# Fitting a minibinder to a DUF1440 protein

How does a small protein grip a surface that offers few hydrogen bonds? This site, on a DUF1440 domain-containing protein from Actinomycetes, is built mainly from nonpolar helical residues, with occasional polar and charged groups. Every structure and binding outcome here is computed, and none is measured.

Target sequence: MIRSILRGCVAGAAGTTVLNAVTYADMAARGRPSSSTPQDAVEKITERAGHPLPDTDGRDNRLTGLGALSGLAVGTGTGVAVSLLHRAGFRPPVVLGGVVTGLLAMAANDLPMTRLGITDPRTWSAQDWASDVVPHLLFGLATYAAVAASARET

Starting binder: DDDDEELRDAFIDFLDAFFIFPMTRVIFGVLGGDEDESKRIIRRAERAFRRAFRRFVRAVRRAR

The binder has 64 residues and two helices, and all mutations are made in it. Each variant is built on and compared with the reference, the best design so far.

## L to F at position 15

What happens when this first-helix leucine becomes aromatic?

Result: A large predicted loss. Binder L15 rests against target A107 and A108, whereas the variant cannot be placed on the target with confidence. The rigid ring may be too bulky here.

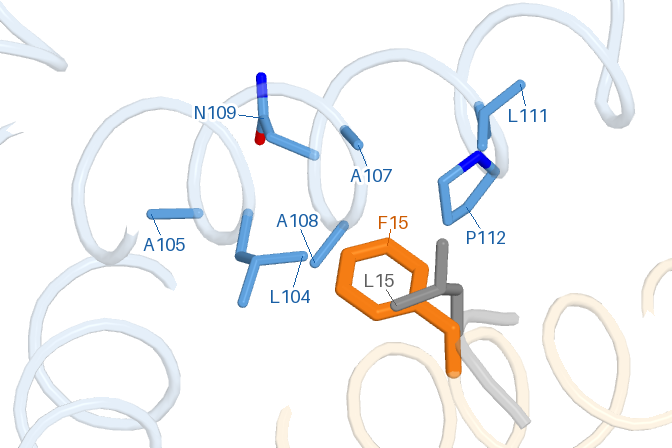
L to F at position 15, overlaid on the earlier design's pose near target A107 and A108, with the old side chain gray, the new one orange and target residues blue. Only one of the repeated predictions is pictured each time, with dashes for its possible hydrogen bonds; only those that persist from model to model count as bonds in the text.

## P to Q at position 22

How does glutamine compare with proline within the first helix?

Result: It is predicted to improve binding. Proline touches target A73 and V74, and glutamine keeps only V74. Binder F18 loses some contact, but F19, I20 and M23 newly reach target V74, L116 and V42, respectively. Glutamine can donate the backbone hydrogen bond that proline cannot, perhaps letting the helix settle better. This variant becomes the reference.

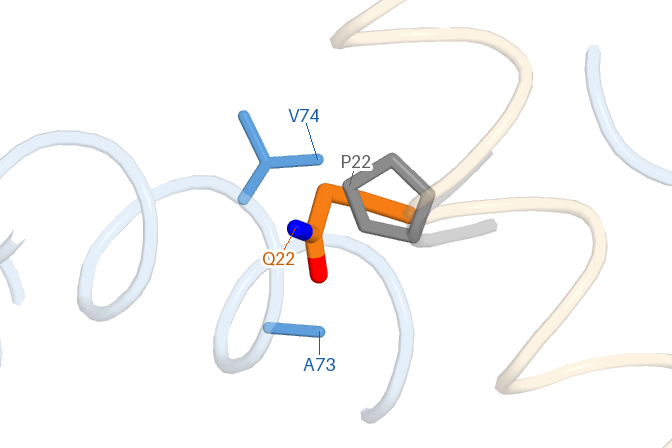
P to Q at position 22, beside target A73 and V74.

## F to E at position 28

What follows from placing an acid late in the first helix?

Result: The mutation is predicted to be severely damaging. Binder F28 covers target T46, A49 and H51. Glutamate keeps only H51, forming a hydrogen bond to it while binder E37 loses its own. Trading one polar bond for another apparently cannot repay the lost nonpolar cover.

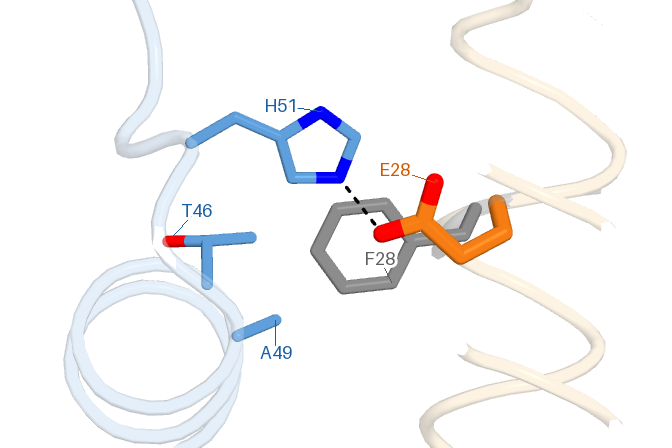
F to E at position 28, with target T46, A49 and H51.

## L to I at position 15

Does it matter where this side chain branches?

Result: The variant is a poorer predicted binder. Isoleucine keeps target A108 but exchanges A107 for L111 and P112, and binder D13 loses its salt bridge to target R115. Branching beside the backbone may shift how the helix sits.

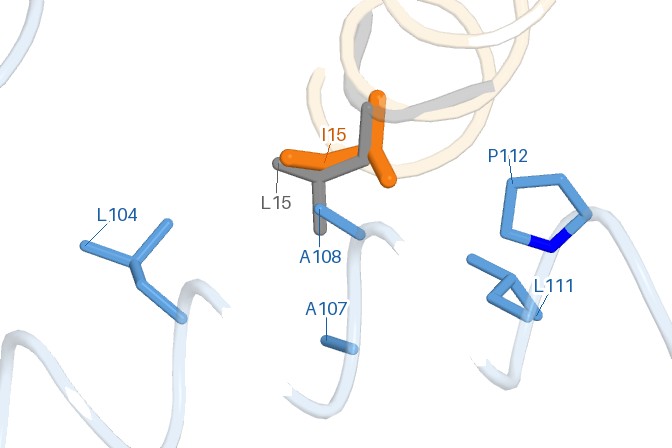
L to I at position 15, among target A107, A108, L111 and P112.

## L to A at position 15

What does trimming the leucine to a methyl group do?

Result: It is predicted to impair binding. Alanine reaches only target A108. Binder F11 picks up target A107, but the bridge from binder D13 again disappears. With larger, smaller and differently branched residues all faring worse, leucine's particular shape seems to matter.

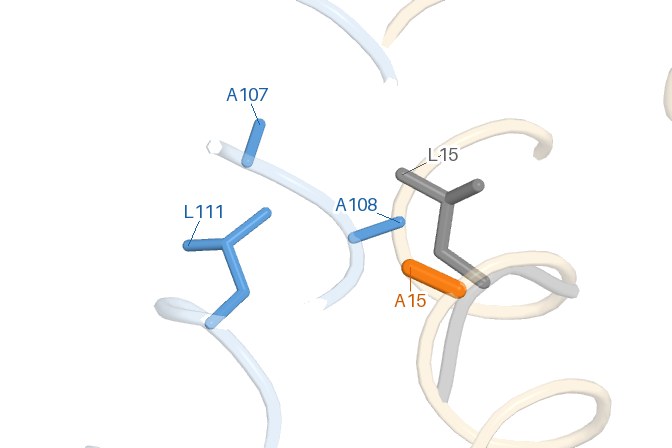
L to A at position 15, facing target A107, A108 and L111.

## M to L at position 23

How does a branched chain compare with methionine midway along the first helix?

Result: The mutation is predicted to be harmless, with no clear gain. Leucine retains target I45 and S70 while giving up A41 and V42, suggesting some latitude in nonpolar shape. The reference keeps methionine.

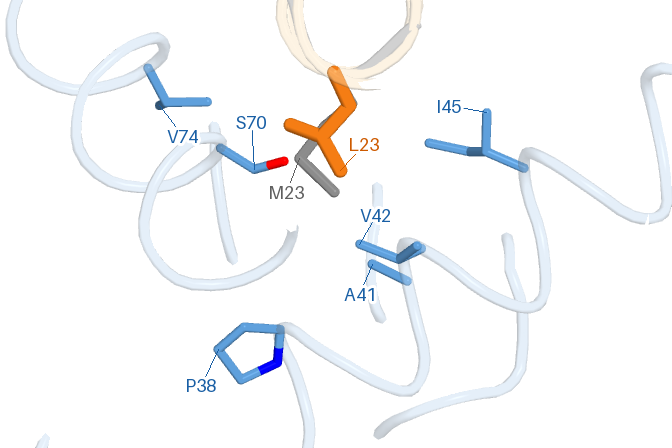
M to L at position 23, near target A41, V42, I45 and S70.

## D to L at position 16, F to Y at position 28, I to V at position 41

What is the effect of removing a charge, adding a hydroxyl and shortening a second-helix residue?

Result: A predicted loss. Binder L16 touches target P112, R115 and L116 but cannot form aspartate's salt bridge to R115. Binder Y28 keeps the ring's contacts and hydrogen-bonds to the backbone of target H51, while binder V41 only grazes target A49 and H51. The lost bridge and looser packing may both contribute.

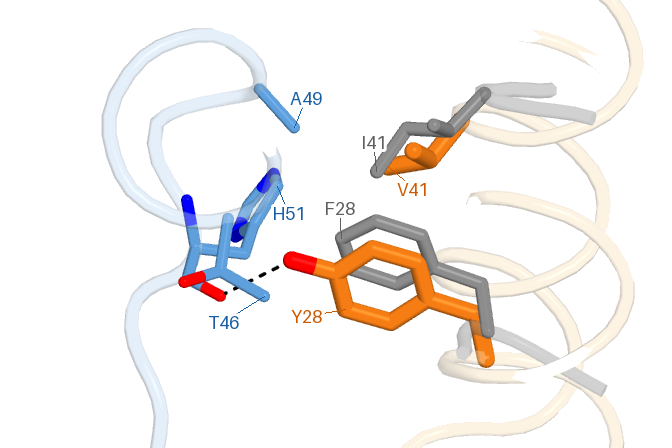
F to Y at position 28 and I to V at position 41, by target T46, A49 and H51.

## I to E at position 12, E to D at position 35, V to A at position 60

How does a new first-helix acid fare alongside shorter residues in the loop and second helix?

Result: The combination is predicted to be advantageous. Binder I12 only brushes target L111 and R115, whereas glutamate lies against L111 and forms a salt bridge with R115. Positions 35 and 60 have no lasting target contact before or after. The bridge is the likeliest explanation, though no variant isolates it. All three mutations enter the new reference.

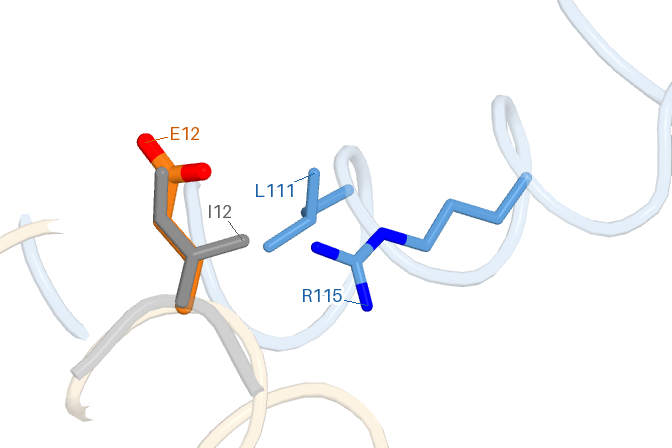
I to E at position 12, next to target L111 and R115.

## D to N at position 13, F to V at position 28, I to V at position 41

What comes of neutralizing an acid and shrinking two nonpolar residues?

Result: The set is predicted to be very harmful. Binder N13 cannot keep the salt bridge to target R115, and binder D16 loses its bridge too. Both valines fall almost out of reach of target A49, and binder E37 loses its hydrogen bond to target H51. Both ends of the interface appear to loosen.

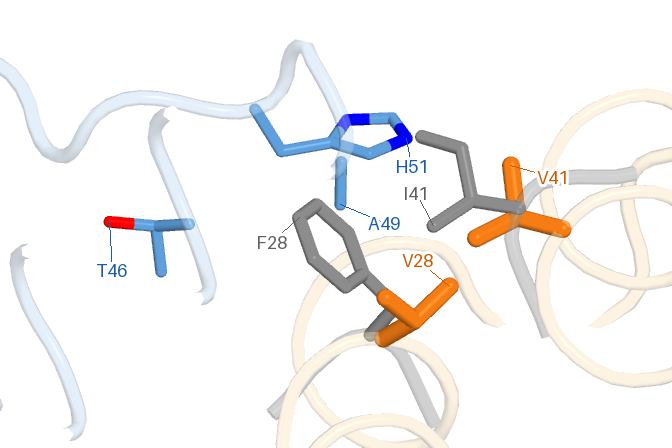
F to V at position 28 and I to V at position 41, opposite target T46, A49 and H51.

## L to I at position 15, F to L at position 18, V to L at position 26

What if three first-helix residues change shape but stay nonpolar?

Result: The variant is a far poorer predicted binder. Binder I15 shifts as before, and L26 keeps valine's contacts with target L69 and S70. Binder L18 loses the ring's contact with target G77. Glycine leaves a hollow that a broad ring may fill better, but isoleucine at position 15 is already unfavorable alone, so the cause is uncertain.

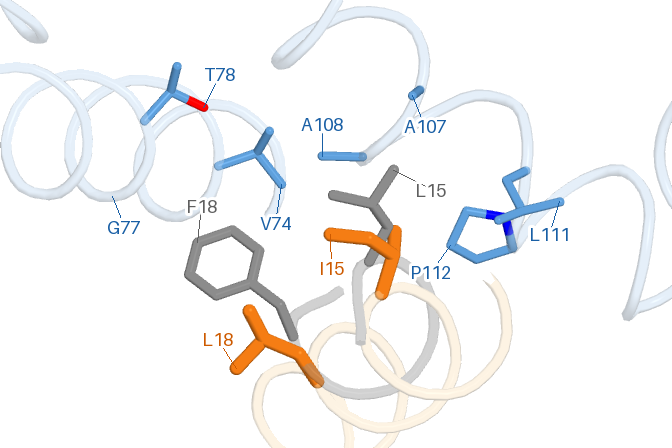
L to I at position 15 and F to L at position 18, with target G77, A107, A108 and L111.

## E to K at position 12, F to Y at position 19, F to Y at position 28

How does a charge reversal combine with two ring hydroxyls?

Result: A large predicted loss. Binder K12 still touches target L111 but puts a positive charge near R115, whose bridges to positions 12 and 16 vanish. Binder Y19 loses target A41, and Y28 again bonds to the target H51 backbone. Charge repulsion and a hydroxyl in nonpolar surroundings at position 19 are both plausible costs.

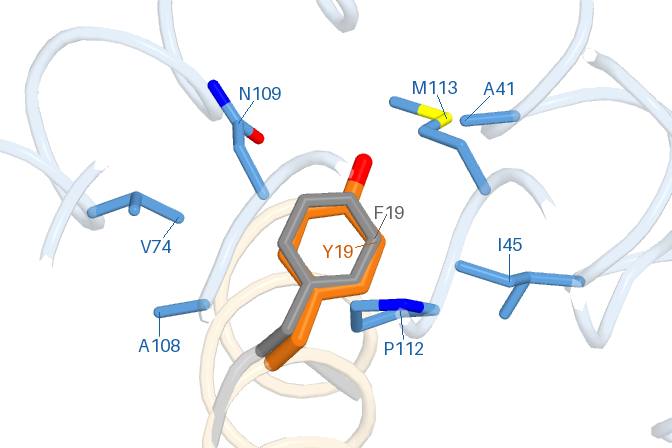
F to Y at position 19, among target A41, V74, P112 and M113.

## E to D at position 6

Does the length of this acid near the binder's N-terminus matter?

Result: The mutation is predicted to be tolerated, leaving binding about the same. Neither residue holds a contact with the target, and the charge is preserved. The reference stands.

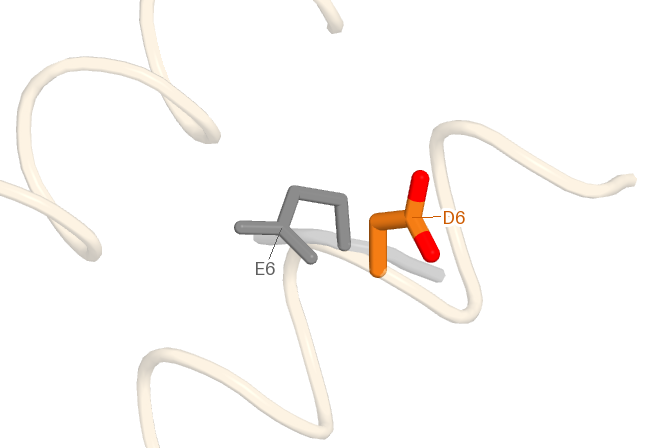
E to D at position 6, with no target residue near enough to show.

## F to Y at position 11, L to T at position 15, I to L at position 20

What do two hydroxyls and a leucine do in the first helix?

Result: They are predicted to impair binding greatly. Binder Y11 keeps target L104 and adds a hydrogen bond to its backbone. However, binder T15 trades target A107 for P112, and binder L20 loses isoleucine's hold on target I45 and L116. The new bond seemingly cannot offset the disrupted packing.

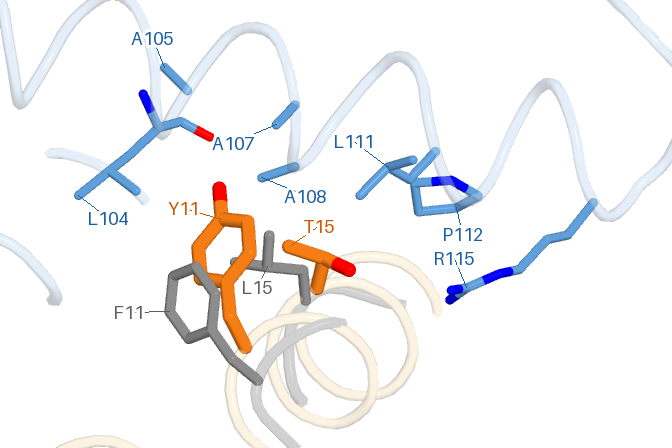
F to Y at position 11 and L to T at position 15, near target L104, A107, A108 and P112.

## D to E at position 13, V to S at position 30, I to V at position 41

What follows from lengthening an acid, introducing serine and trimming an isoleucine?

Result: The combination is predicted to be harmful. Binder E13 preserves the bridge to target R115, but binder S30 and V41 largely withdraw from target L66 and A49, respectively. Reduced nonpolar contact is the likely cost.

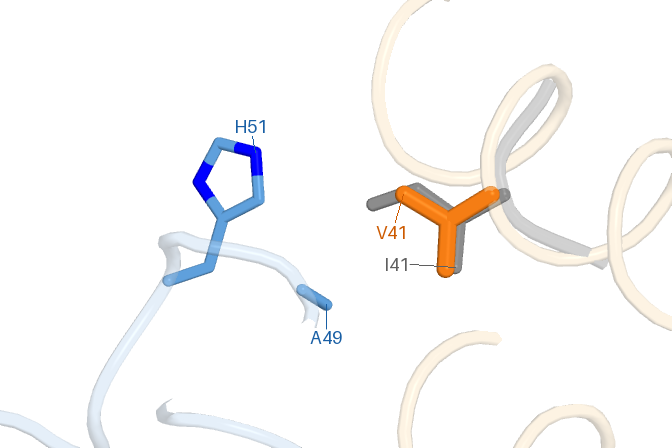
I to V at position 41, beside target A49 and H51.

## D to E at position 16, F to K at position 19, F to M at position 28

How does the binder respond to a longer acid and two flexible chains in place of rings?

Result: It becomes a much poorer predicted binder. Binder E16 maintains the bridge to target R115. Binder K19 hydrogen-bonds to target N109 but loses A41 and V74, and binder M28 retains only target A49. Lost ring surface and a charge in nonpolar surroundings probably both count.

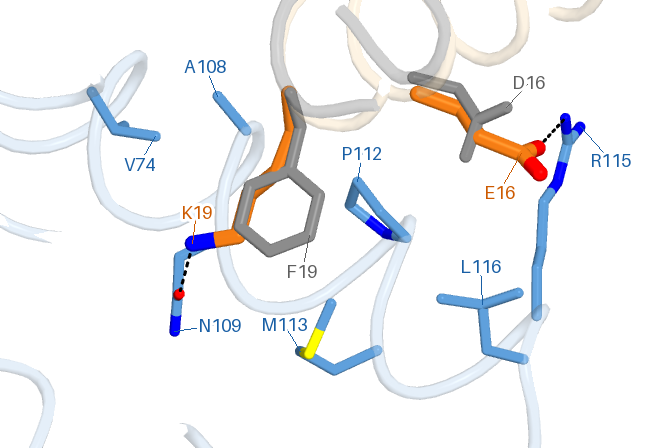
D to E at position 16 and F to K at position 19, with target V74, N109, P112 and R115.

## R to Q at position 64

What does removing the last residue's positive charge do?

Result: It is predicted to be harmless but no improvement. Neither side chain stays in touch with the target, so arginine remains in the reference.

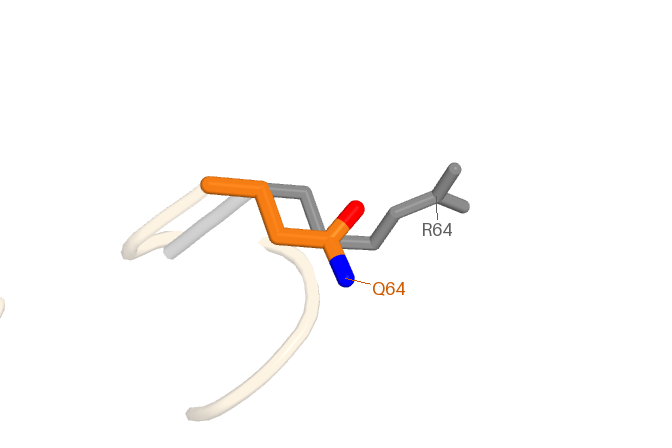
R to Q at position 64, with no target residue close enough to draw.

## I to G at position 27

What happens when this first-helix side chain is removed?

Result: The mutation is predicted to be highly damaging. Binder I27 nestles against target V42 and I45, whereas glycine scarcely reaches the target. Farther away, binder D13 loses its salt bridge. Glycine probably leaves a cavity and may also destabilize the helix.

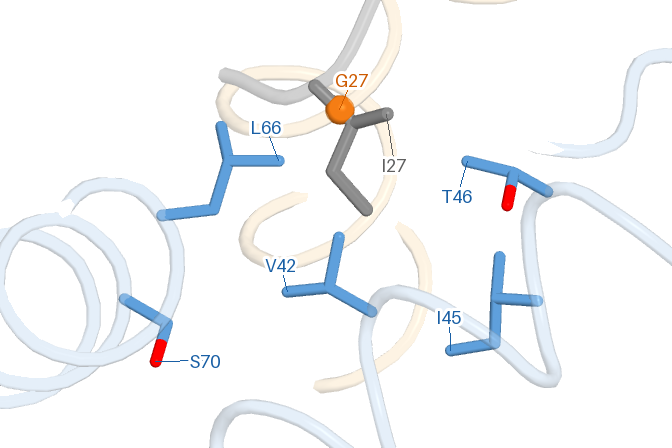
I to G at position 27, facing target V42, I45 and T46.

## E to Y at position 12, L to W at position 15, D to Y at position 16

How do three aromatic residues fare close together on the first helix?

Result: A large predicted loss. Both tyrosines give up salt bridges to target R115, although binder Y16 hydrogen-bonds to target R48. Binder W15 exchanges target A107 for L104. Lost charge pairing and excess bulk are both reasonable explanations.

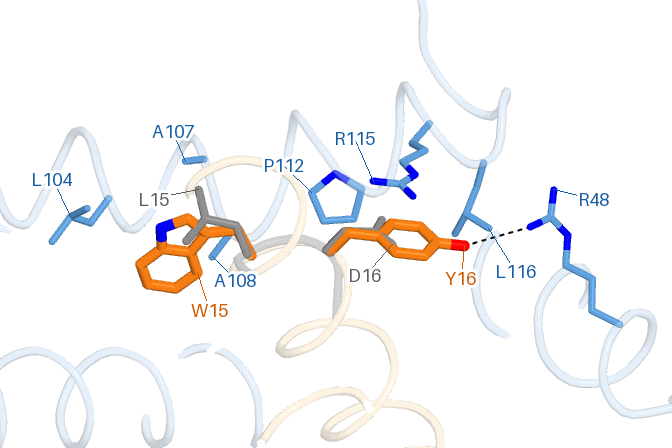
L to W at position 15 and D to Y at position 16, near target R48, L104, A108 and R115.

## What the target asks of a binder

The best design carries P to Q at position 22, I to E at position 12, E to D at position 35 and V to A at position 60. It is a far better predicted binder than the start, with a confidently modelled interface.

Final binder: DDDDEELRDAFEDFLDAFFIFQMTRVIFGVLGGDDDESKRIIRRAERAFRRAFRRFVRAARRAR

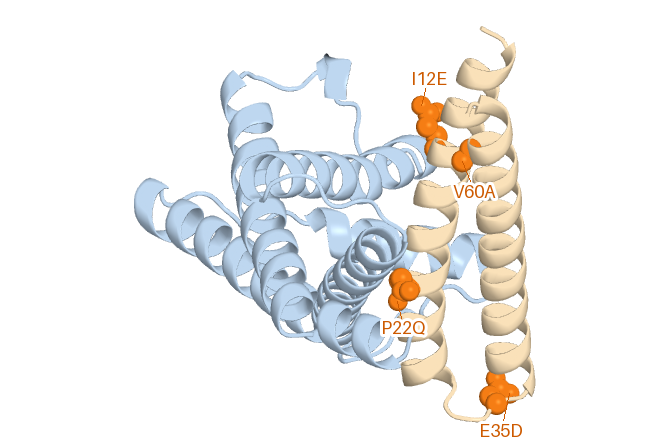
The final complex, with the target pale blue, the binder pale orange and side chains that differ from the start as orange spheres.

The predictions favor a first helix with closely fitted nonpolar side chains. Single mutations support leucine at position 15 against target A107 and A108, isoleucine at 27 against target V42 and I45, and phenylalanine at 28 over target T46, A49 and H51. Position 22 prefers glutamine to proline, while 23 accepts methionine or leucine.

Combined mutations suggest, less directly, keeping binder F18, F19, I20, V30 and I41, along with acids at positions 12, 13 and 16 around target R115. Binder F11, V26, L31 and E37 complete the modelled interface.

The predictions discourage resizing position 15, shrinking nonpolar anchors, putting charges in place of interface rings and removing the acids near target R115. Wherever a new hydrogen bond comes with lost packing or a lost salt bridge, the variant is a poorer predicted binder.